Scientist: The binder covers a largely helical face of a DinB-like domain-containing protein from the FCB group, where hydrophobic patches lie among charged side chains.

The target is: MNSESEKLAEFAAAVRNSTIKRLKQVPAGKENWRITPDSMSIAEIVYHLTEADEWLMKKMKNHALEPIQGKTGTVKIDDNLEFLNLINRLHHSGEKRCSFIKKLDESKLQSTIFDKRFGKKVTIWWIIVRGNLDHEIHHRGQLSAYLKALS

The starting minibinder, 94 residues long, is: MSDDFSKDFLKDFKEMLKDVLKLLKSSDSQERELAKAMLKEIAADYMYRYKLFGKYYGPYDFEDFLDFLFEFLTEEELEEIGEEYGIRVRLFKK

The two are predicted to dock like this:
Amino acid sequence: MNSESEKLAEFAAAVRNSTIKRLKQVPAGKENWRITPDSMSIAEIVYHLTEADEWLMKKMKNHALEPIQGKTGTVKIDDNLEFLNLINRLHHSGEKRCSFIKKLDESKLQSTIFDKRFGKKVTIWWIIVRGNLDHEIHHRGQLSAYLKALS
Amino acid sequence: MSDDFSKDFLKDFKEMLKDVLKLLKSSDSQERELAKAMLKEIAADYMYRYKLFGKYYGPYDFEDFLDFLFEFLTEEELEEIGEEYGIRVRLFKK
Repeated sequence: MNSESEKLAEFAAAVRNSTIKRLKQVPAGKENWRITPDSMSIAEIVYHLTEADEWLMKKMKNHALEPIQGKTGTVKIDDNLEFLNLINRLHHSGEKRCSFIKKLDESKLQSTIFDKRFGKKVTIWWIIVRGNLDHEIHHRGQLSAYLKALS
Repeated sequence: MSDDFSKDFLKDFKEMLKDVLKLLKSSDSQERELAKAMLKEIAADYMYRYKLFGKYYGPYDFEDFLDFLFEFLTEEELEEIGEEYGIRVRLFKK
């Protein structure tokens, strides 16, 4: 029935769907809000998640690719339309991520490459689940806390 | 060692939760509620990955993970999370 890569893509889609559901609850005018001065804003989190997806897909073509880091103070959204465009870009990035994962057969998922974030060779499965999806879940937790604070 | 990744995952998981765990123990009820919101998102995805894959991929089995969550969340809060993903938390209790 469903291969490991198809199940993984389904999981990735569910993760992204929940993230976008939280982002659509952001009140108009709060797109640049941050809970503390040292935190990323809501818009910066969206941009960072899109970058993380692109990094994941590039990492498979360039095993030496340097990790990205989230940055504060680098993104400012002028209006809600711009924020909706940012969410739309995140949605399309998620679709690309799912398509990318579906193309990986099970032997590829178990193959290993070096990843500086873990300091050793790890499976491609690990890079997807721990390196990308768990990373998004962490940031979705931040978004949920932001929404709670704004409510 | 066959479980080297599992040990690293558990360590990373606890480090990732460090700030959440600190806030869960705060004397301020608002801070505890913010931390619960963060923890619920993490719990939801671990429950969904168990539903999809039929097993837990970390060093904890799923029951051990649920025991950890019950220190900080009520059964009702966990059922609300599970409902979003079509999971019944009570089906995993003995």

How do they meet?

Colleague: Mainly through the binder's second helix. Its Glu41 pairs with target Arg22 and Arg140, while its Tyr48, Arg49 and Leu52 gather around target Phe11. Every structure and effect on binding here comes from computational prediction, not measurement.

Scientist: The first design changes the binder's aspartate 8 to glutamate, arginine 49 to tryptophan, phenylalanine 53 to leucine and glutamate 84 to aspartate. Would dropping it mean missing a better binder?

Colleague: No, predicted binding declines sharply, and no reliable pose emerges. The original residues form salt bridges to target Lys120, Asp134, Lys21 and Arg22, with Phe53 resting against target Lys7 and Leu8. No single replacement can be blamed.

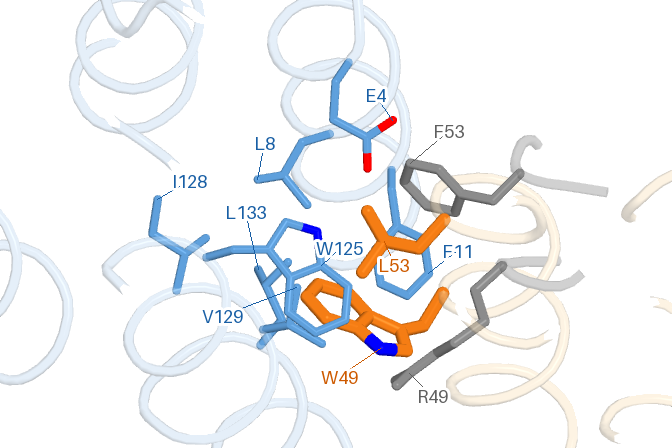
Arginine 49 to tryptophan and phenylalanine 53 to leucine, overlaid on the earlier pose near target Leu8, Phe11 and Trp125, with old side chains gray, new ones orange and target residues blue. Here and below, any dashes link polar atoms that lie close in one sampled model; some don't hold up in repeat predictions, and the text doesn't count them.

Scientist: Is it favourable to change aspartate 8 to tyrosine, alanine 37 to leucine, leucine 52 to methionine and glutamate 84 to aspartate?

Colleague: No, the prediction is very unfavourable, with placement uncertain. Tyrosine cannot keep Asp8's salt bridge to target Lys120, and leucine may crowd target Ser144, where little Ala37 fits.

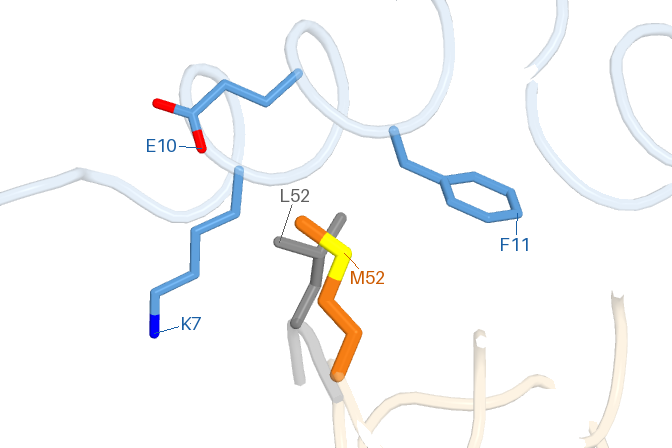
Leucine 52 to methionine, beside target Lys7, Glu10 and Phe11.

Scientist: True or false: phenylalanine 5 to leucine, glutamate 33 to isoleucine, glutamate 41 to arginine and tyrosine 57 to lysine together change binding very little.

Colleague: False; modelled binding deteriorates greatly, leaving no trustworthy pose. Arg41 would bring positive charge to the target's arginines, but the binder also gives up aromatic rings that lie against target Trp125 and Trp126.

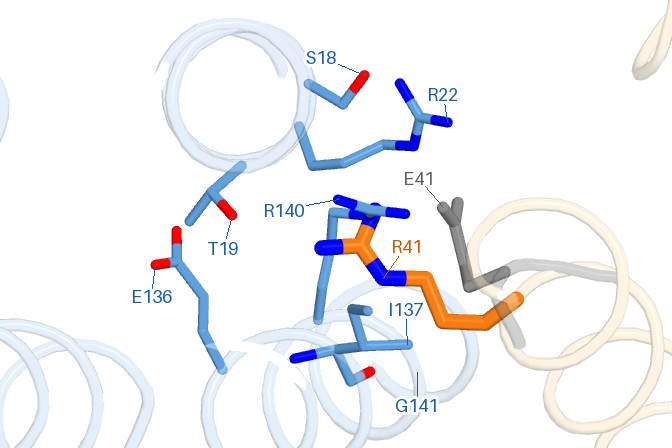
Glutamate 41 to arginine, overlaid on the earlier pose near target Arg22 and Arg140.

Scientist: Could aspartate 4 to asparagine, methionine 38 to glutamine, leucine 52 to phenylalanine and tyrosine 85 to phenylalanine boost binding?

Colleague: No, they are predicted to reduce it severely. Phe85 lacks the hydroxyl that bonds to target Ser18, and a ring at 52 may fit poorly beside target Phe11. Without a dependable pose, these are guesses.

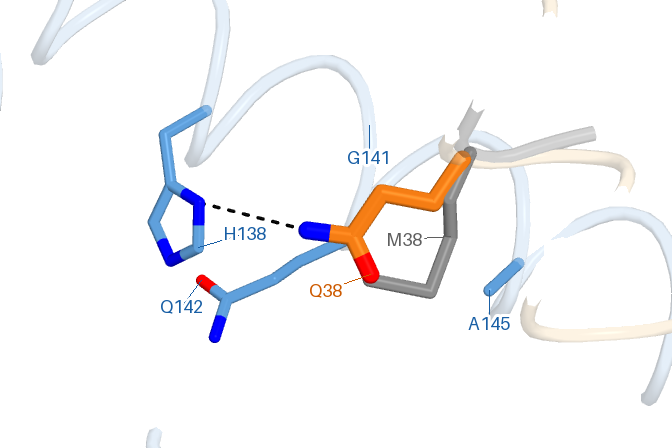
Methionine 38 to glutamine, near target His138, Gly141 and Ala145.

Scientist: Tell me whether isoleucine 42 to tyrosine gains or loses affinity.

Colleague: It gains predicted affinity, and this becomes the working design. Isoleucine touches target Ile137; tyrosine keeps that contact and also reaches target His138, packing against it and forming a hydrogen bond. A longer side chain with a polar tip seems to suit these neighbours.

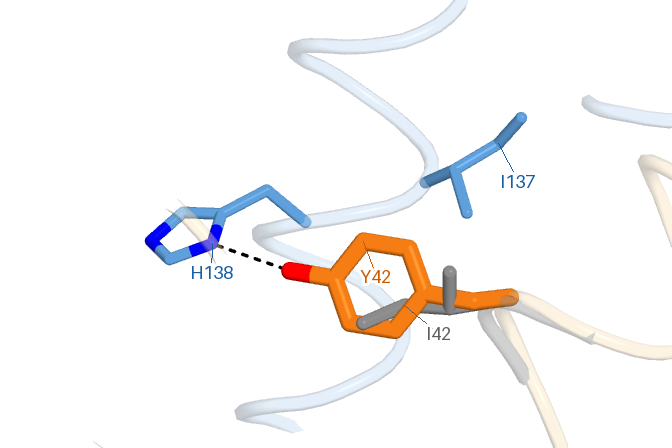
Isoleucine 42 to tyrosine, beside target Ile137 and His138.

Scientist: With phenylalanine 9 to tyrosine and aspartate 45 to leucine, is binding tightened or loosened?

Colleague: Neither, by the prediction, so the working design stays. Tyr9 adds contact with target Asp134. Leu45 gives up the salt bridge to target Arg140 but packs against that residue and nearby Val15, perhaps an even trade.

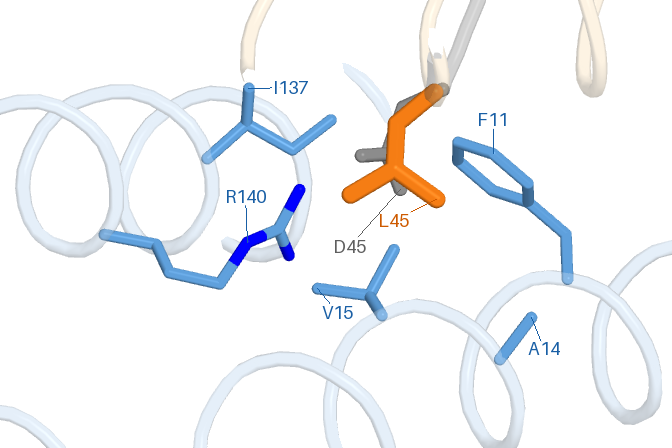
Aspartate 45 to leucine, among target Phe11, Val15, Ile137 and Arg140.

Scientist: Would I miss a better binder by dropping glutamate 41 to arginine with arginine 49 to tryptophan?

Colleague: No, expected binding falls steeply, and the binder finds no convincing position. The pair removes the charges that complement target Arg22, Arg140 and Asp134, and probably adds repulsion at 41.

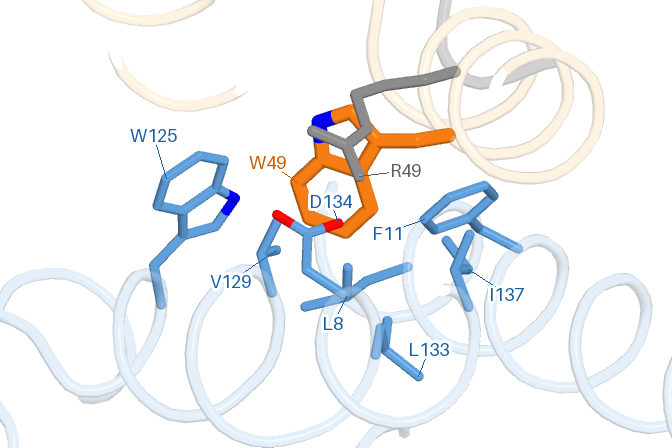
Arginine 49 to tryptophan, overlaid on the earlier pose near target Phe11 and Asp134.

Scientist: Is methionine 1 to isoleucine a favourable change?

Colleague: It is neutral in the prediction and is not kept. Ile1 touches target Glu4, where methionine has no lasting contact. The pose shifts, bringing binder Met16 against target Asp134 but binder Lys55 near the like-charged target Lys7, so the effects may cancel.

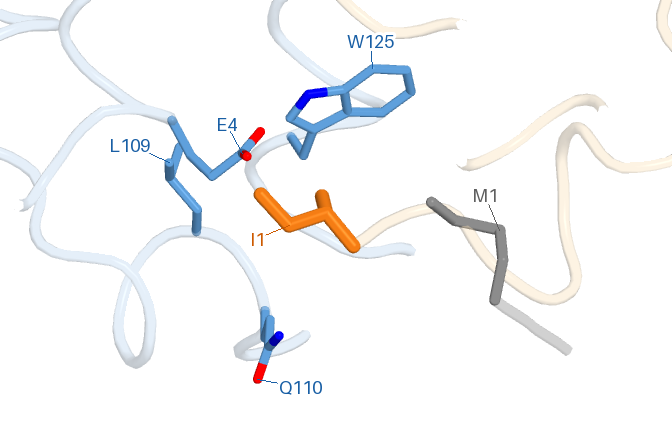
Methionine 1 to isoleucine, with the old binder overlaid on the new pose near target Glu4 and Trp125.

Scientist: True or false: glutamate 41 to histidine changes binding very little.

Colleague: False; computed binding deteriorates drastically from this replacement alone, and the pose becomes unreliable. Besides its salt bridges, Glu41 hydrogen-bonds to target Ser144. A mostly neutral ring probably matches neither its charge nor its shape.

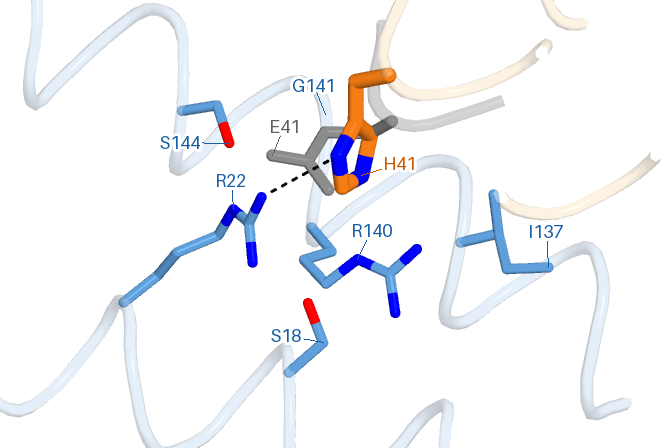
Glutamate 41 to histidine, near target Arg22, Arg140 and Ser144.

Scientist: Could glutamate 41 to isoleucine with arginine 49 to asparagine boost binding?

Colleague: No, a large reduction is predicted, again without a settled pose. Isoleucine offers the target's arginines no polar partner, and asparagine is too short and uncharged to copy Arg49's bridge to target Asp134.

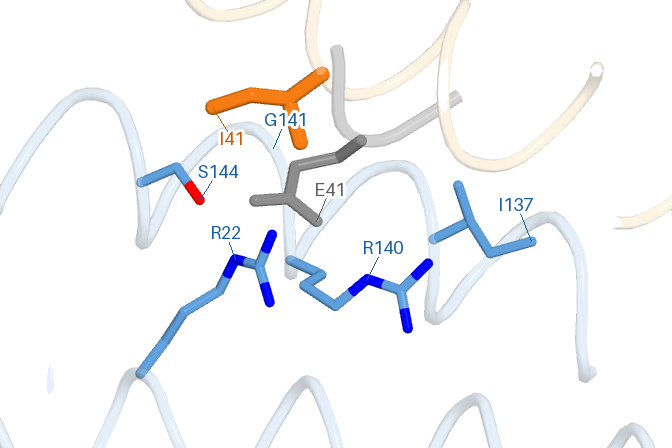
Glutamate 41 to isoleucine, near target Arg22, Arg140 and Ser144.

Scientist: Does a design with phenylalanine 9 to tryptophan, methionine 16 to glutamine, aspartate 45 to glycine and leucine 91 to glutamate gain or lose affinity?

Colleague: It gains in the model, and all four enter the working design. Gln16 hydrogen-bonds to target Arg130, which methionine only grazes. Trp9 lies against that arginine as phenylalanine does, and position 91 makes no stable contact either way. Gly45 gives up the bridge to target Arg140, which again looks dispensable. The new hydrogen bond may help, but its share is unknown.

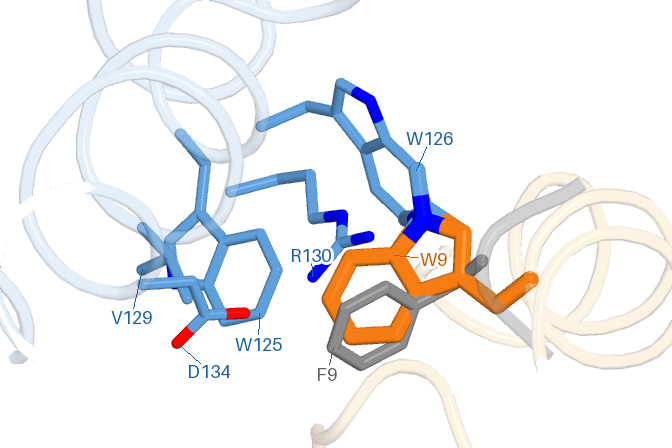
Phenylalanine 9 to tryptophan, near target Trp126, Arg130 and Asp134.

Scientist: With glutamate 41 to aspartate and phenylalanine 53 to arginine, is binding tightened or loosened?

Colleague: Greatly loosened, by the look of the prediction, with no credible pose. Aspartate keeps the charge but shortens the reach. Arginine puts positive charge where Phe53 covers target Glu4, Lys7 and Leu8, which may suit neither the lysine nor the leucine.

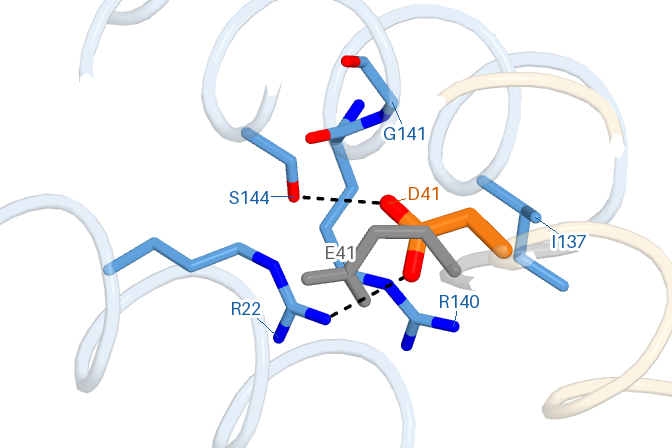
Glutamate 41 to aspartate, near target Arg22, Arg140 and Ser144.

Scientist: Would dropping lysine 55 to aspartate cost me a better binder?

Colleague: No, predicted binding declines. Neither side chain holds a steady contact with the target from this loop, so the contacts do not explain it.

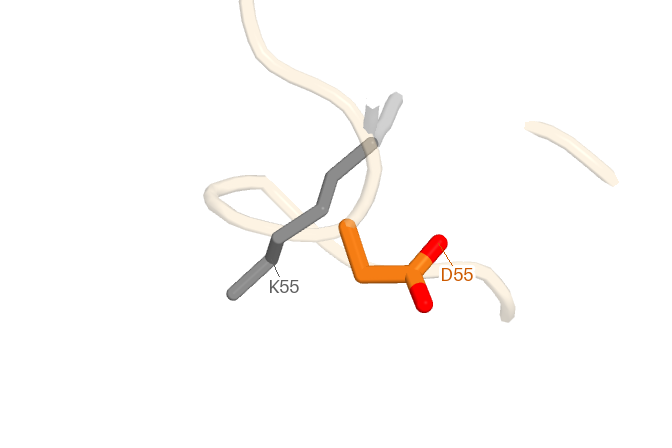
Lysine 55 to aspartate, with no target residue close enough to draw.

Scientist: Is glutamine 16 to tyrosine with glutamate 41 to glutamine favourable?

Colleague: No, it is modelled as unfavourable. Tyr16 exchanges the hydrogen bond to target Arg130 for broader packing and bonds to the target backbone at Asp134 and His135. The pose shifts, and binder Tyr46 also bonds to target Asp134. Gln41 still hydrogen-bonds to target Arg140 and Ser144 but forms no salt bridges, a loss that may outweigh those additions.

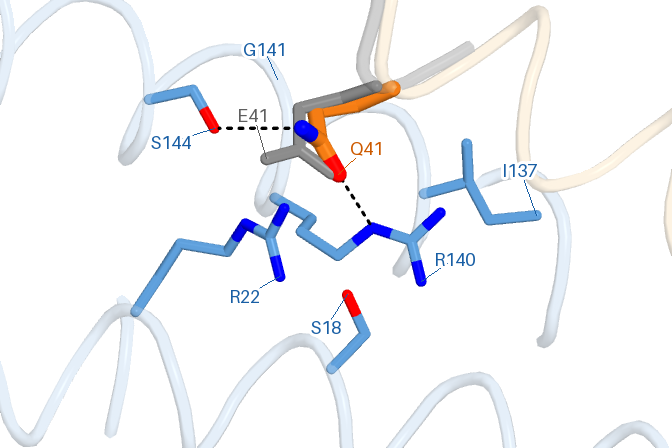
Glutamate 41 to glutamine, near target Arg22, Arg140 and Ser144.

Scientist: True or false: glutamate 41 to aspartate alone changes binding very little.

Colleague: False; predicted binding deteriorates, though less than when Arg53 accompanies it. Asp41 keeps glutamate's contacts, but the binder shifts, perhaps to accommodate the shorter side chain. Its Tyr57 gains hydrogen bonds to target Glu4 and Trp125, while its Trp9, Met38 and Phe53 lose touch with target Arg130, Ala145 and Glu4, respectively.

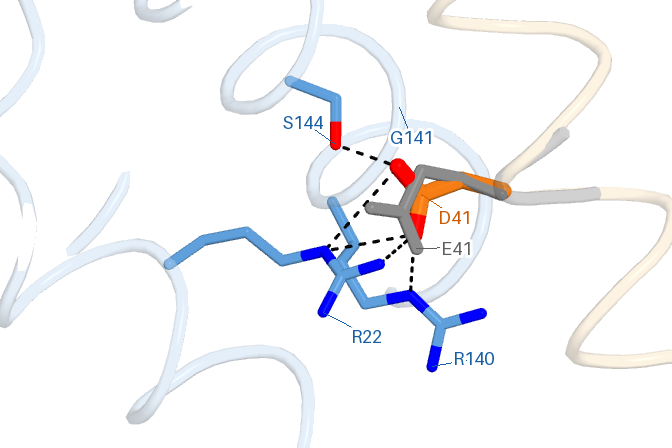
Glutamate 41 to aspartate, beside target Arg22, Arg140, Gly141 and Ser144.

Scientist: Could glutamate 41 to alanine boost binding?

Colleague: No, it is expected to reduce it sharply. Of that position's contacts, only the backbone hydrogen bond to target Arg140 survives. The binder moves, parting its Met38 from target Ala145 and its Glu84 from target Ser18. The glutamate side chain appears to anchor this region.

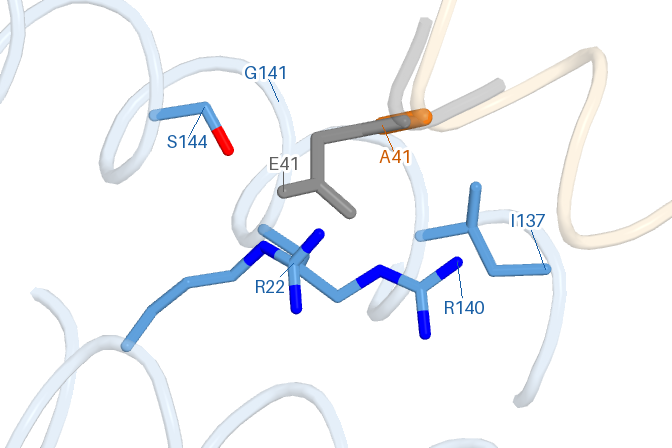
Glutamate 41 to alanine, near target Arg22, Arg140 and Ser144.

Scientist: Does methionine 38 to glutamate with leucine 52 to isoleucine gain or lose affinity?

Colleague: It gains computed affinity, and both join the working design. Ile52 keeps contact with target Glu10 and Phe11 and adds Lys7, while Glu38 stays on target Gly141 but leaves Ala145. The pose shifts, with binder Tyr57 bonding to target Glu4 and Trp125, and binder Trp9, Leu34 and Phe53 losing some packing. Similar changes accompany the Asp41 decline, so the shift alone cannot explain the gain. Branched isoleucine may fit better, but neither replacement is isolated.

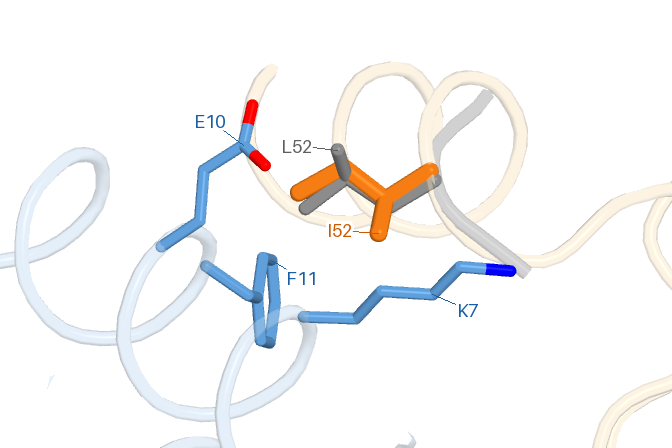
Leucine 52 to isoleucine, beside target Lys7, Glu10 and Phe11.

Scientist: Which design is best overall?

Colleague: That last one, predicted to bind far better than the start. It carries Trp9, Gln16, Glu38, Tyr42, Gly45, Ile52 and Glu91.

Its sequence is: MSDDFSKDWLKDFKEQLKDVLKLLKSSDSQERELAKAELKEYAAGYMYRYKIFGKYYGPYDFEDFLDFLFEFLTEEELEEIGEEYGIRVREFKK

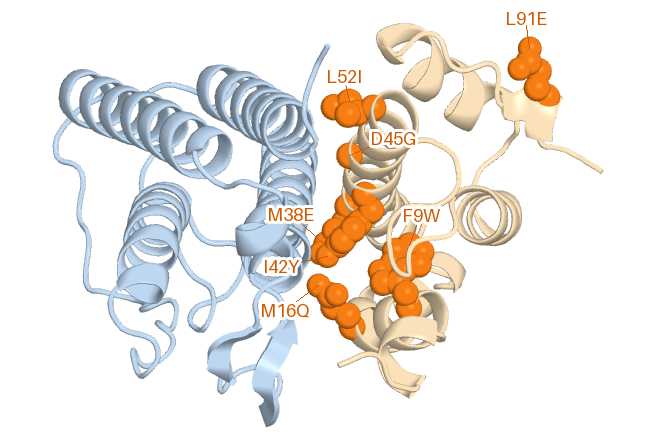
The final complex, with the target pale blue, the binder pale orange and side chains that differ from the start as orange spheres.

Scientist: What does this target want from a binder?

Colleague: The predictions favour glutamate at binder position 41, with the charge and reach to meet target Arg22, Arg140 and Ser144, and tyrosine at 42, against target Ile137 and His138. Single replacements support both.

With less direct evidence, they favour Gln16 as a hydrogen-bond partner for target Arg130, and Arg49 as a charged partner for target Asp134. Binder Tyr48, Ile52 and Phe53 provide hydrophobic cover around target Phe11, while binder Phe5, Tyr57, Pro59 and Tyr60 lay rings against the target's Trp125 and Trp126 patch. Position 45 seems not to need a charge.

They argue against shortening, neutralising or reversing the charge of Glu41, against aspartate at 55 and, more tentatively, against arginine at 53.